The target is an integral membrane protein from Bartonella, with the sequence: MFYCRDRFCKIGLENVKKHEGLFQQTRQKKLKVFLLNVLILFLCTEYVRADFRVCNMTQKTVGIALGYRIPSDWMSEGWWVVPPTMCKTLIDGPLSSRFYYLYAEDAQKKGSWVGSVTMCVKDSKFVIEGVHDCFARGFQKATFEEIDTGDQTSWMVQLIDRPFLNNSVSKSPNTSEASP

The starting minibinder is: NEIEIELELISSGGPAKLKVYVYLDGETPSDAIVTISKDYIFDAEDDDEESKTYNLKFKSESGTTYIVQVKFKGKDSDGENVLVLKLLTVLSN

Folding the sequences together gives this model.
């Protein structure tokens, strides 16, 4: 990941760049170092861009739907399919609204990240205008999480899932009777 | 029965907010039997991350499945805003 900030570009790699900023200089190869620096500077043209992105920190594939406002109406859009440990950018560039709406579910529909705001969805790829009469229009409903970005131009959401947790104590079966 | 969950909250600094909702499987956060909202201030040195702990406890009924939804707004190691949405499905034995 490359940073451009004010008058300087910085090279920042997540896996490599927690070092103390040590640049190795060798006096014996000044001319070769200058030529390598010119080549490196030519490759340093990437800028960090603002975005809205979702990272799947689960071991399951996740489908994501996004709700947002345009001047004329509310919109809902899906699906971004995000494999385990991957991220997807839902909006490229600086955020223009304060509120966004997120719905996510795993591929087996056994877990979902839900909120309290109802919007329209459908099983295939969609872009839906309006939030009224979803069923009558042949759509389905999902409850989206409202995300207040404040005045930020960039945002990330991490999705995390964990297996069932046991109680604080182990239990042994007292009987072998089945209970509904 | 009583369920106890330890949540590790990680941020690179500044204000952060934790919200937790505990509700029955098949319901929504608006039906939560437990709701918490807690503010934090993180002060990580040297562009590092700081960890804080929240211990969630709630009473449960045997044979009942609960959803614990955790919402945490903080900052990642690059200082960018992040919202962590954690989903836990808990069966009370």
């Amino acid at each position: 990941m490359f940073y451009c900030r004010d008058r300087f570009c910085k090279i920042g790699l997540e896996n490599v760049k927690k070092h103390e900023g040590l640049f190795q200089q060798t006096r014996q190869k000044k001319l070769k170092v200058f030529l390598l620096n010119v080549l490196i500077l030519f490759l340093c043209t990437e800028y960090v861009r603002a975005d809205f992105r979702v990272c799947n920190m689960t071991q399951k594939t996740v489908g994501i739907a996004l709700g947002y406002r345009i001047p004329s109406d509310w919109m809902s859009e899906g699906w971004w399919v995000v494999p385990p440990t991957m991220c997807k950018t839902l909006i490229d560039g600086p955020l223009s609204s304060r509120f966004y709406y997120l719905y996510a579910e795993d591929a087996q529909k056994k877990g979902s990240w839900v909120g309290s705001v109802t919007m329209c969805v459908k099983d295939s790829k969609f872009v839906i205008e309006g939030v009224h009469d979803c069923f009558a229009r042949g759509f389905q409903k999902a409850t989206f999480e409202e995300i207040d970005t404040g005045d930020q131009t960039s945002w990330m959401v991490q999705l995390i899932d964990r297996p069932f947790l046991n109680n604080s104590v182990s239990k042994s079966p007292n009987t072998s009777e089945a209970s509904p | 029965n009583e369920i106890e969950i330890e949540l590790e909250l990680i941020s690179s600094g500044g204000p952060a907010k934790l919200k937790v909702y505990v509700y029955l499987d098949g319901e929504t956060p608006s039906d939560a039997i437990v709701t918490i909202s807690k503010d934090y201030i993180f002060d990580a040195e040297d562009d590092d991350e700081e960890s804080k702990t929240y211990n969630l406890k709630f009473k449960s009924e045997s044979g009942t499945t609960y959803i614990v939804q955790v919402k945490f707004k903080g900052k990642d190691s690059d200082g960018e805003n992040v919202l962590v949405l954690k989903l836990l499905t808990v069966l009370s034995n």

None of these binders has been made or tested, so all structures and binding effects are computed predictions.

Trial 1 makes the mutation K71→S in strand 5 of the binder, where the lysine lies against target E145 and forms a salt bridge with it. The likely effect is that binding gets weaker than in the starting design, which is retained. The variant cannot be placed reliably on the target, but losing the charge pair is a plausible cause.

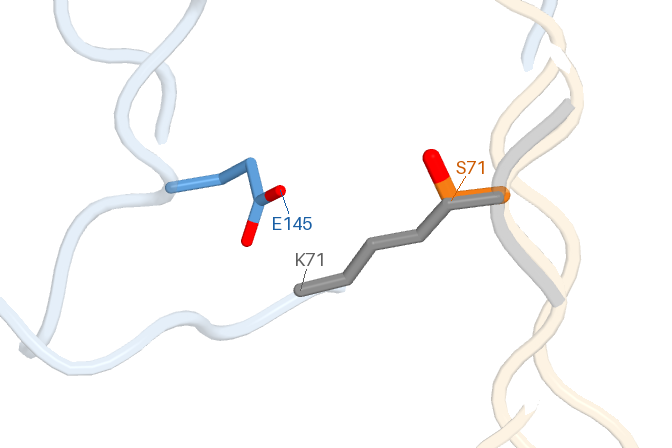
K71→S beside target E145, overlaid on the earlier pose, with the old side chain gray, the new one orange and the target blue. Dashes in these pictures mark polar contacts in a single prediction; some don't hold up in repeat predictions, and the text doesn't count them.

Trial 2 combines L85→I and T89→K in binder strand 6. L85 touches target V157 and L159 and forms backbone hydrogen bonds with target Q158 and I160, while T89 rests on target F164. Set against the starting design, the variant is a weaker predicted binder and is dropped. Its pose is uncertain; a branched isoleucine may fit poorly, or lysine may be unwelcome beside an aromatic ring.

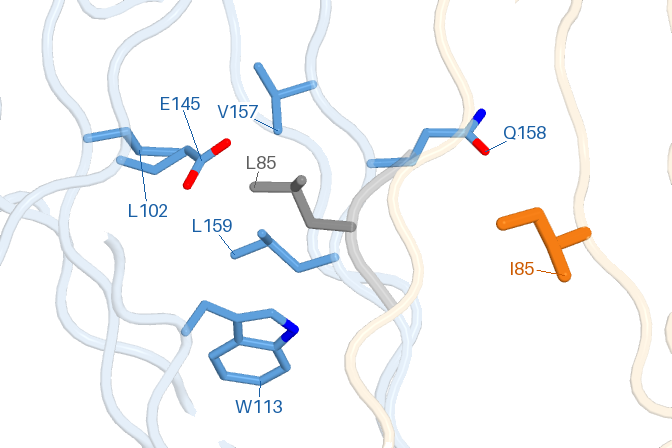
L85→I, overlaid on the earlier pose, near target W113, V157 and L159.

Trial 3 pairs N1→F with K86→N. Binder N1 only grazes target K171, while K86 contacts target I160 and sits near the like charge of target R162. Predicted engagement of the target wanes, so the starting design stays. No dependable pose emerges to explain this, although removing the charge at 86 is apparently not enough in this combination.

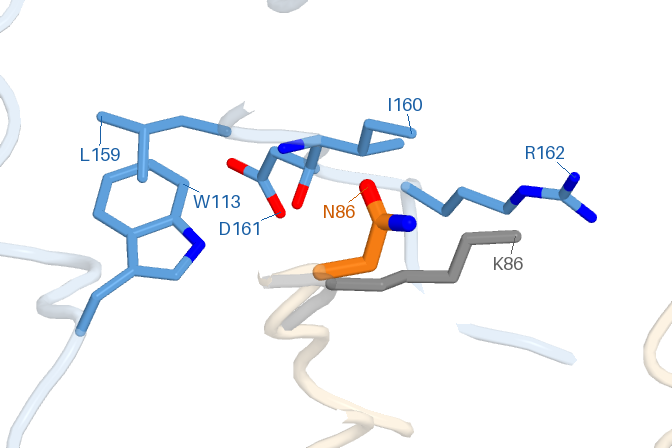
K86→N, overlaid on the earlier pose, near target I160 and R162.

Trial 4 makes K75→G and K86→M. Binder K75, in strand 5, has no lasting target contact, and K86 lies by target I160 and R162. The likely effect is that binding gets much stronger, and the variant becomes the best design so far. M86 nestles against target C9 and I160. The pose shifts, pairing the backbone of binder E6 with target C9 and breaking the salt bridge from binder K71. Methionine probably suits this nonpolar patch and avoids repelling target R162, though the two mutations are not separated here.

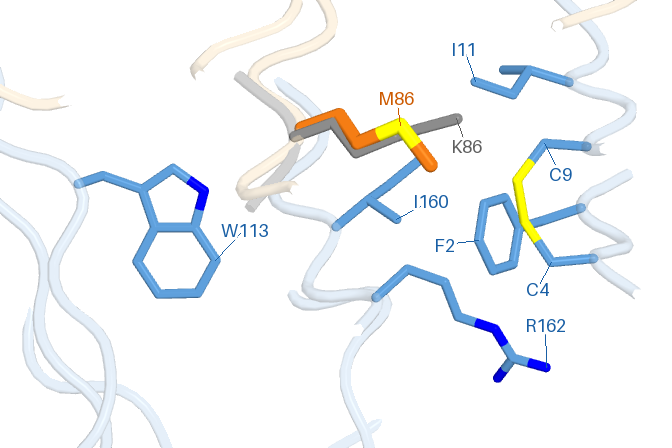
K86→M among target C4, C9, I11, I160 and R162.

Trial 5 introduces E4→F and S77→T. Binder E4 pairs its backbone with target R7 and C9 and leans on target F8, while loop residue S77 brushes target Q152 and T153. Set against the best design so far, the variant is predicted to be a roughly equivalent binder and is not kept. F4 makes the same contacts, and T77 adds a backbone hydrogen bond to target T153, perhaps offset by one lost between binder T89 and target R162.

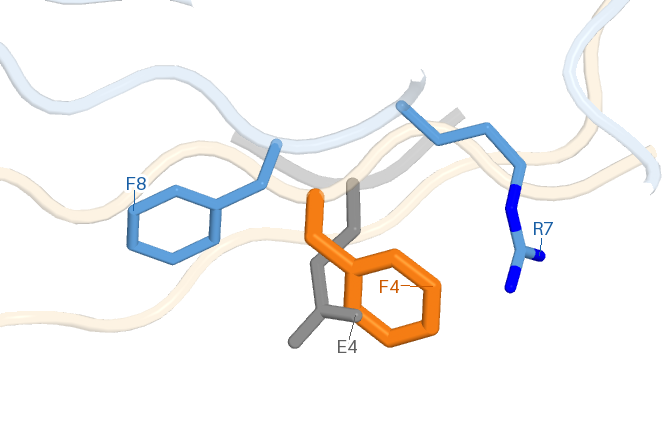
E4→F beside target R7 and F8.

Trial 6 tries M86→D with S92→N. Binder M86 contacts target C9 and I160, whereas S92 has no consistent partner. Modelled engagement falls sharply, and neither mutation is retained. The pose is unresolved, but placing a carboxylate against nonpolar side chains, at the cost of its surrounding water, is the likelier cause.

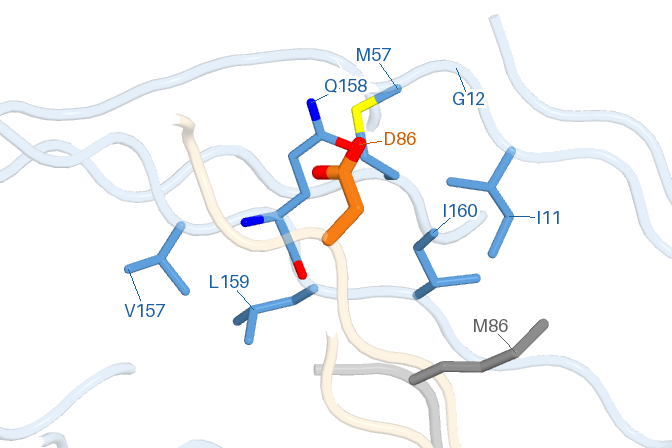
M86→D, overlaid on the earlier pose, near target I11 and I160.

Trial 7 makes N1→Y and L83→S. Binder N1 scarcely reaches target N166, while L83, in strand 6, sits against target I147, W155 and V157. The likely effect is that binding gets much weaker, and the pair is discarded. No reliable pose is found. Serine is probably too small and polar to cover that hydrophobic cluster, although Y1 may also contribute.

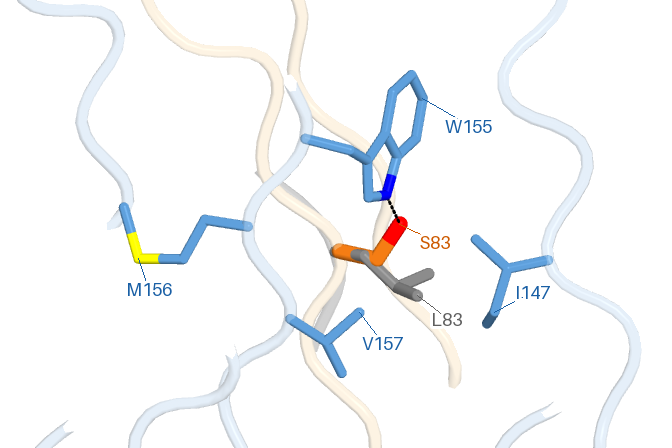
L83→S beside target I147, W155 and V157.

Trial 8 combines S12→A with G75→K, which restores the original lysine. Binder S12, in a loop, lightly touches target N15, V16 and K17, and G75 makes no stable contact. The variant is a stronger predicted binder than the best design so far and replaces it. A12 has no regular partner, but K75 hydrogen-bonds to target Q152, and a shifted pose brings binder P29 and Q69 onto target V114. Either mutation could be responsible. The result also suggests that methionine, rather than glycine, drove the gain in trial 4.

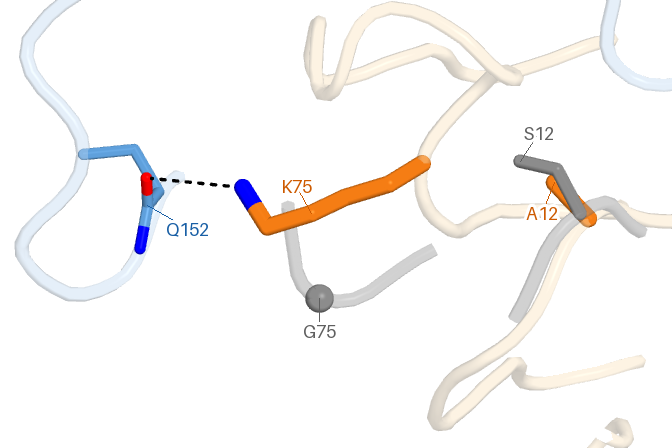
S12→A and G75→K with target Q152, the old binder overlaid on the new pose.

Trial 9 makes N81→L in strand 6. The asparagine lies against target Q152 and W155 and hydrogen-bonds to Q152 and the backbone of target S154. Predicted engagement wanes, so N81 stays. Leucine preserves the packing and the backbone pairing with target M156 but loses both of those hydrogen bonds, and binder K73 and K75 lose theirs too. The site appears to need a polar group as well as bulk.

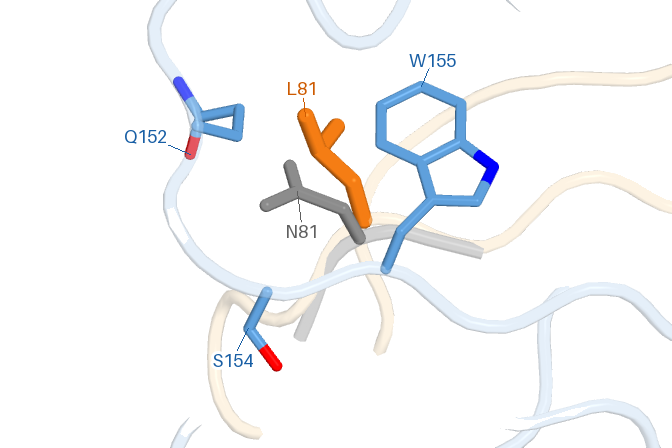
N81→L beside target Q152, S154 and W155.

Trial 10 places L7→F and E8→R in strand 1. Binder L7 just reaches target C9, while E8 pairs its backbone with target C9 and I11 and forms a salt bridge with target K10. The likely effect is that binding gets weaker, and both are dropped. The pose shifts, leaving neither new residue in sustained contact. Repulsion between arginine and target K10 is a reasonable explanation, though the bulkier F7 may share the blame.

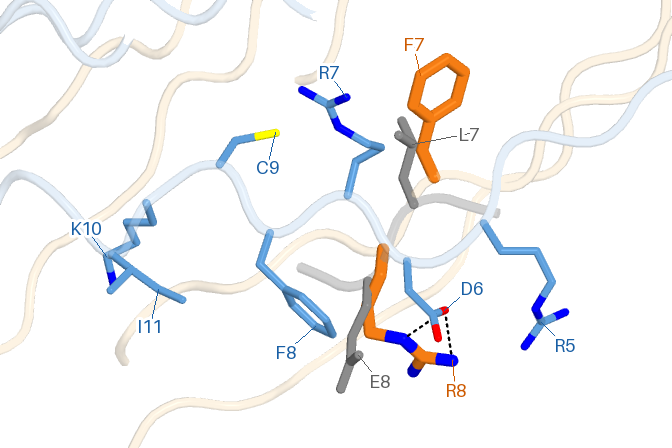
L7→F and E8→R with target residues R5 through I11.

Trial 11 makes L83→M, where the leucine currently contacts target I147 and V157. Set against the best design so far, the variant is an about equivalent binder in the prediction, and leucine is kept. Methionine touches target I147 and W155 and maintains the backbone pairing with target M156 and Q158. Together with trial 7, this suggests that a sizeable nonpolar side chain matters more here than its exact shape.

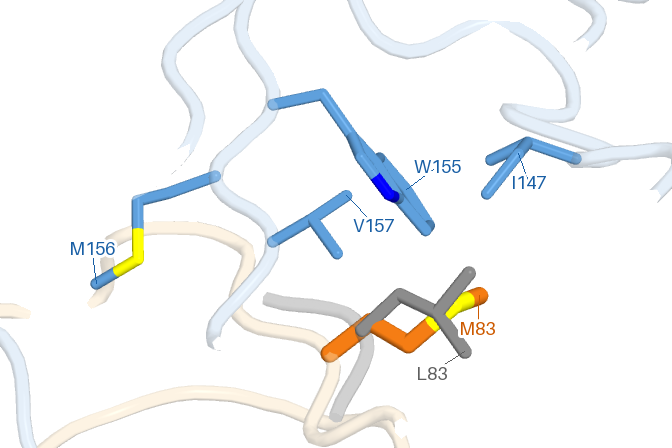
L83→M beside target I147, W155 and V157.

Trial 12 tests M86→R, replacing a methionine that now rests on target I11 and I160. Computed engagement drops steeply, and M86 remains. The variant has no trustworthy pose, but this single mutation shows that the position matters. As with lysine and aspartate, a charge probably suits the nonpolar patch poorly, and arginine may also repel target R162.

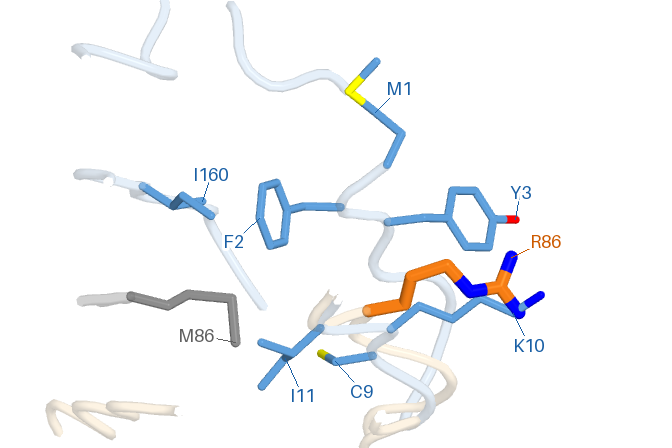
M86→R, overlaid on the earlier pose, near target F2, C9, I11 and I160.

Trial 13 makes N93→D at the binder's C-terminus, which skims target N166. The likely effect is that binding gets weaker, so the mutation is not adopted. D93 makes only glancing contact with target N166, N167 and K171. As the pose shifts, binder T89 and L91 pair with the backbone of target L165, while binder E4 and E8 lose their salt bridges to target R7 and K10. The losses along strand 1 may outweigh the gains.

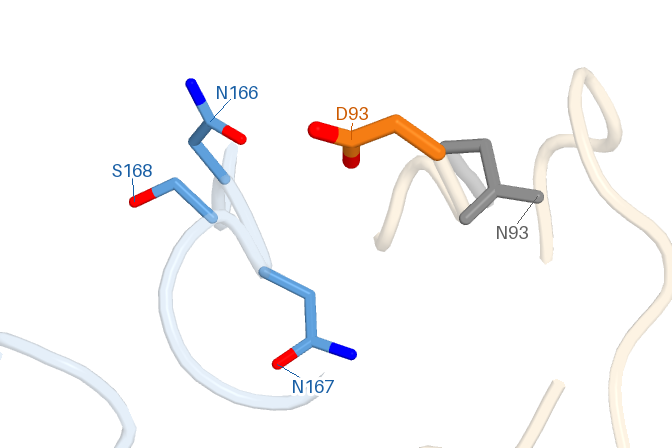
N93→D near target N166, N167 and S168.

Trial 14 introduces T89→E, where the threonine pairs its backbone with target R162 and F164. Compared with the best design so far, the variant is a far weaker predicted binder and is set aside. E89 keeps only the link to F164, and in the shifted pose binder I10 and F72 lose contact with target L13. Threonine favors extended strands and may steady this pairing, though the local contacts do not explain the distant losses.

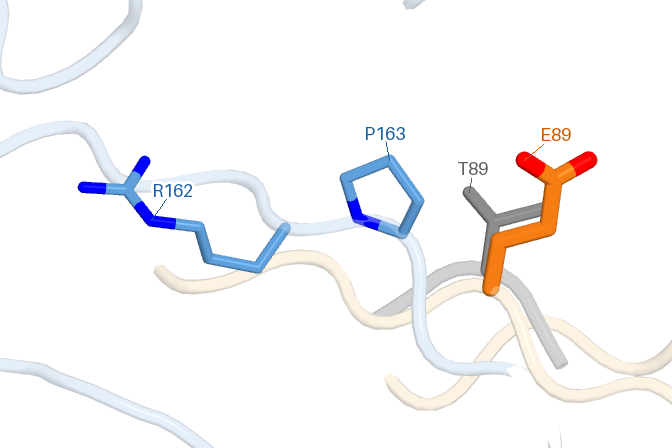
T89→E beside target R162 and P163.

Trial 15 joins N81→Y with M86→R. Binder N81 contacts target Q152, S154, W155 and M156, and M86 covers target I11 and I160. Predicted engagement wanes greatly, and neither mutation is carried forward. The pose is undetermined. Since arginine alone causes a large predicted loss, little can be inferred about the tyrosine.

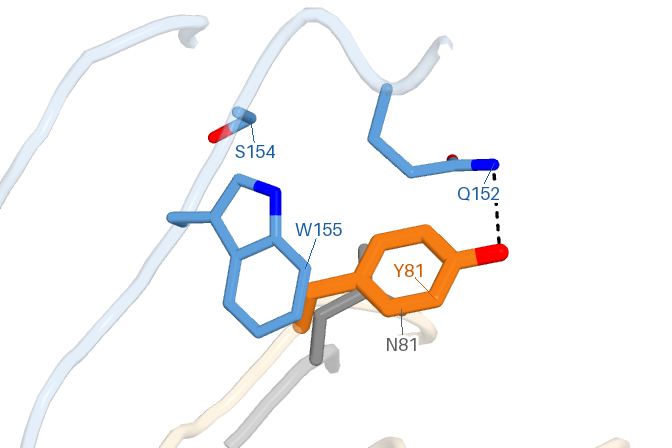
N81→Y beside target Q152, S154 and W155.

Trial 16 makes K73→R and L87→A. Binder K73 hydrogen-bonds to the backbone of target D148, and L87 lies against target W113 and D161. The likely effect is that binding gets much weaker, and both are rejected. R73 trades its hydrogen bond for contact with target W155, while A87 retains backbone pairing with target I160 and R162 but loses the side-chain packing. Uncovering target W113 may be costly, although the two effects cannot be separated.

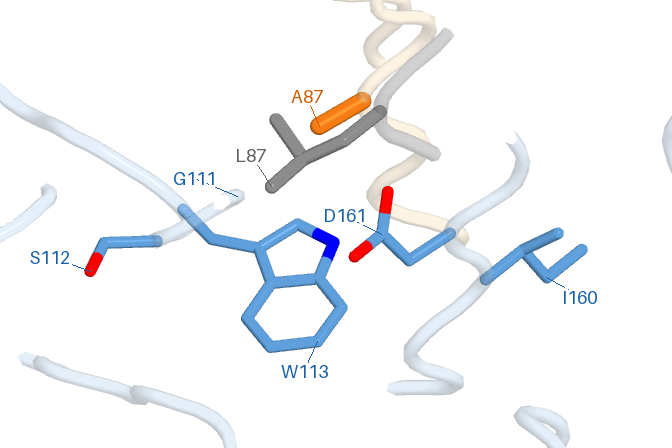
L87→A near target S112, W113, I160 and D161.

Trial 17 makes G13→S in a binder loop, where the glycine has no persistent target contact. Set against the best design so far, the variant is a stronger predicted binder and is kept. Serine has no settled partner either. Elsewhere, binder L9 and L83 gain contact with target I11 and W155, respectively, while binder K75 and N81 lose their hydrogen bonds to target Q152. Serine may stiffen the loop, but the contacts offer no direct explanation.

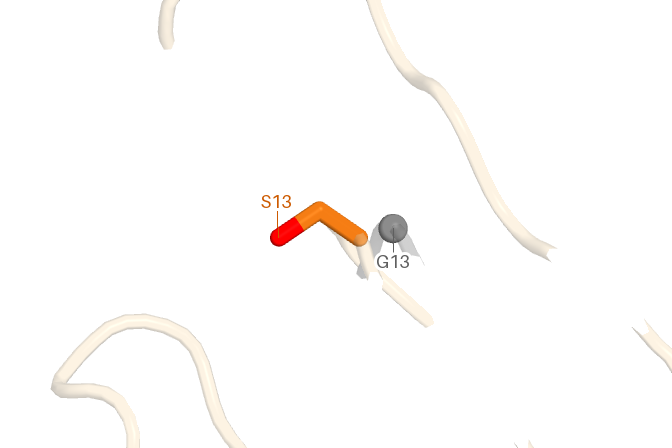
G13→S, with no target residue close enough to be drawn.

The best design overall carries S12→A, G13→S and K86→M. It has a confidently modelled interface and is predicted to bind far more strongly than the starting design. Its sequence is: NEIEIELELISASGPAKLKVYVYLDGETPSDAIVTISKDYIFDAEDDDEESKTYNLKFKSESGTTYIVQVKFKGKDSDGENVLVLMLLTVLSN

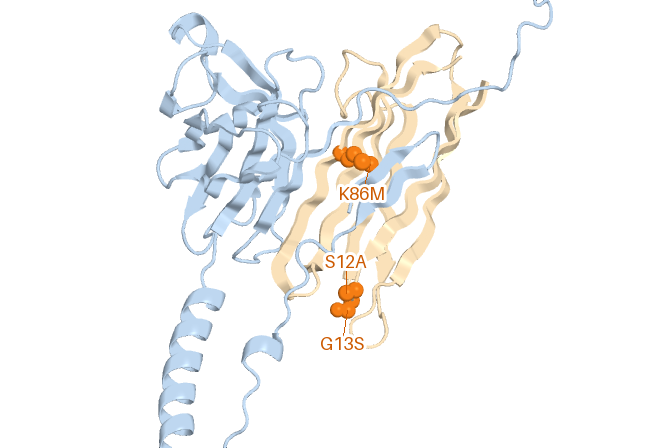
The final complex, with the target pale blue, the binder pale orange and side chains that differ from the start as orange spheres.

The predictions favor a binder that pairs backbones with two target strands. Binder E6, E8 and I10 run along target R7 to L13, and binder N81, L83, L85, L87 and T89 run along target M156 to R162. Nonpolar side chains complete the fit. The clearest preference is for methionine at binder position 86, against target C4, I11 and I160. Binder position 83 accepts leucine or methionine beside target I147 and W155, and paired mutations suggest keeping leucine at 85 and 87.

Around this core, the predictions favor binder asparagine at 81 for hydrogen bonding, threonine at 89, lysine at 71 opposite target E145, and serine over glycine at 13. Less certainly, they favor lysine at 73 and glutamate at 8, the latter near target K10. They disfavor a charge at binder position 86 or 89, aspartate at 93 and, on the evidence of paired mutations, small side chains at 83 or 87.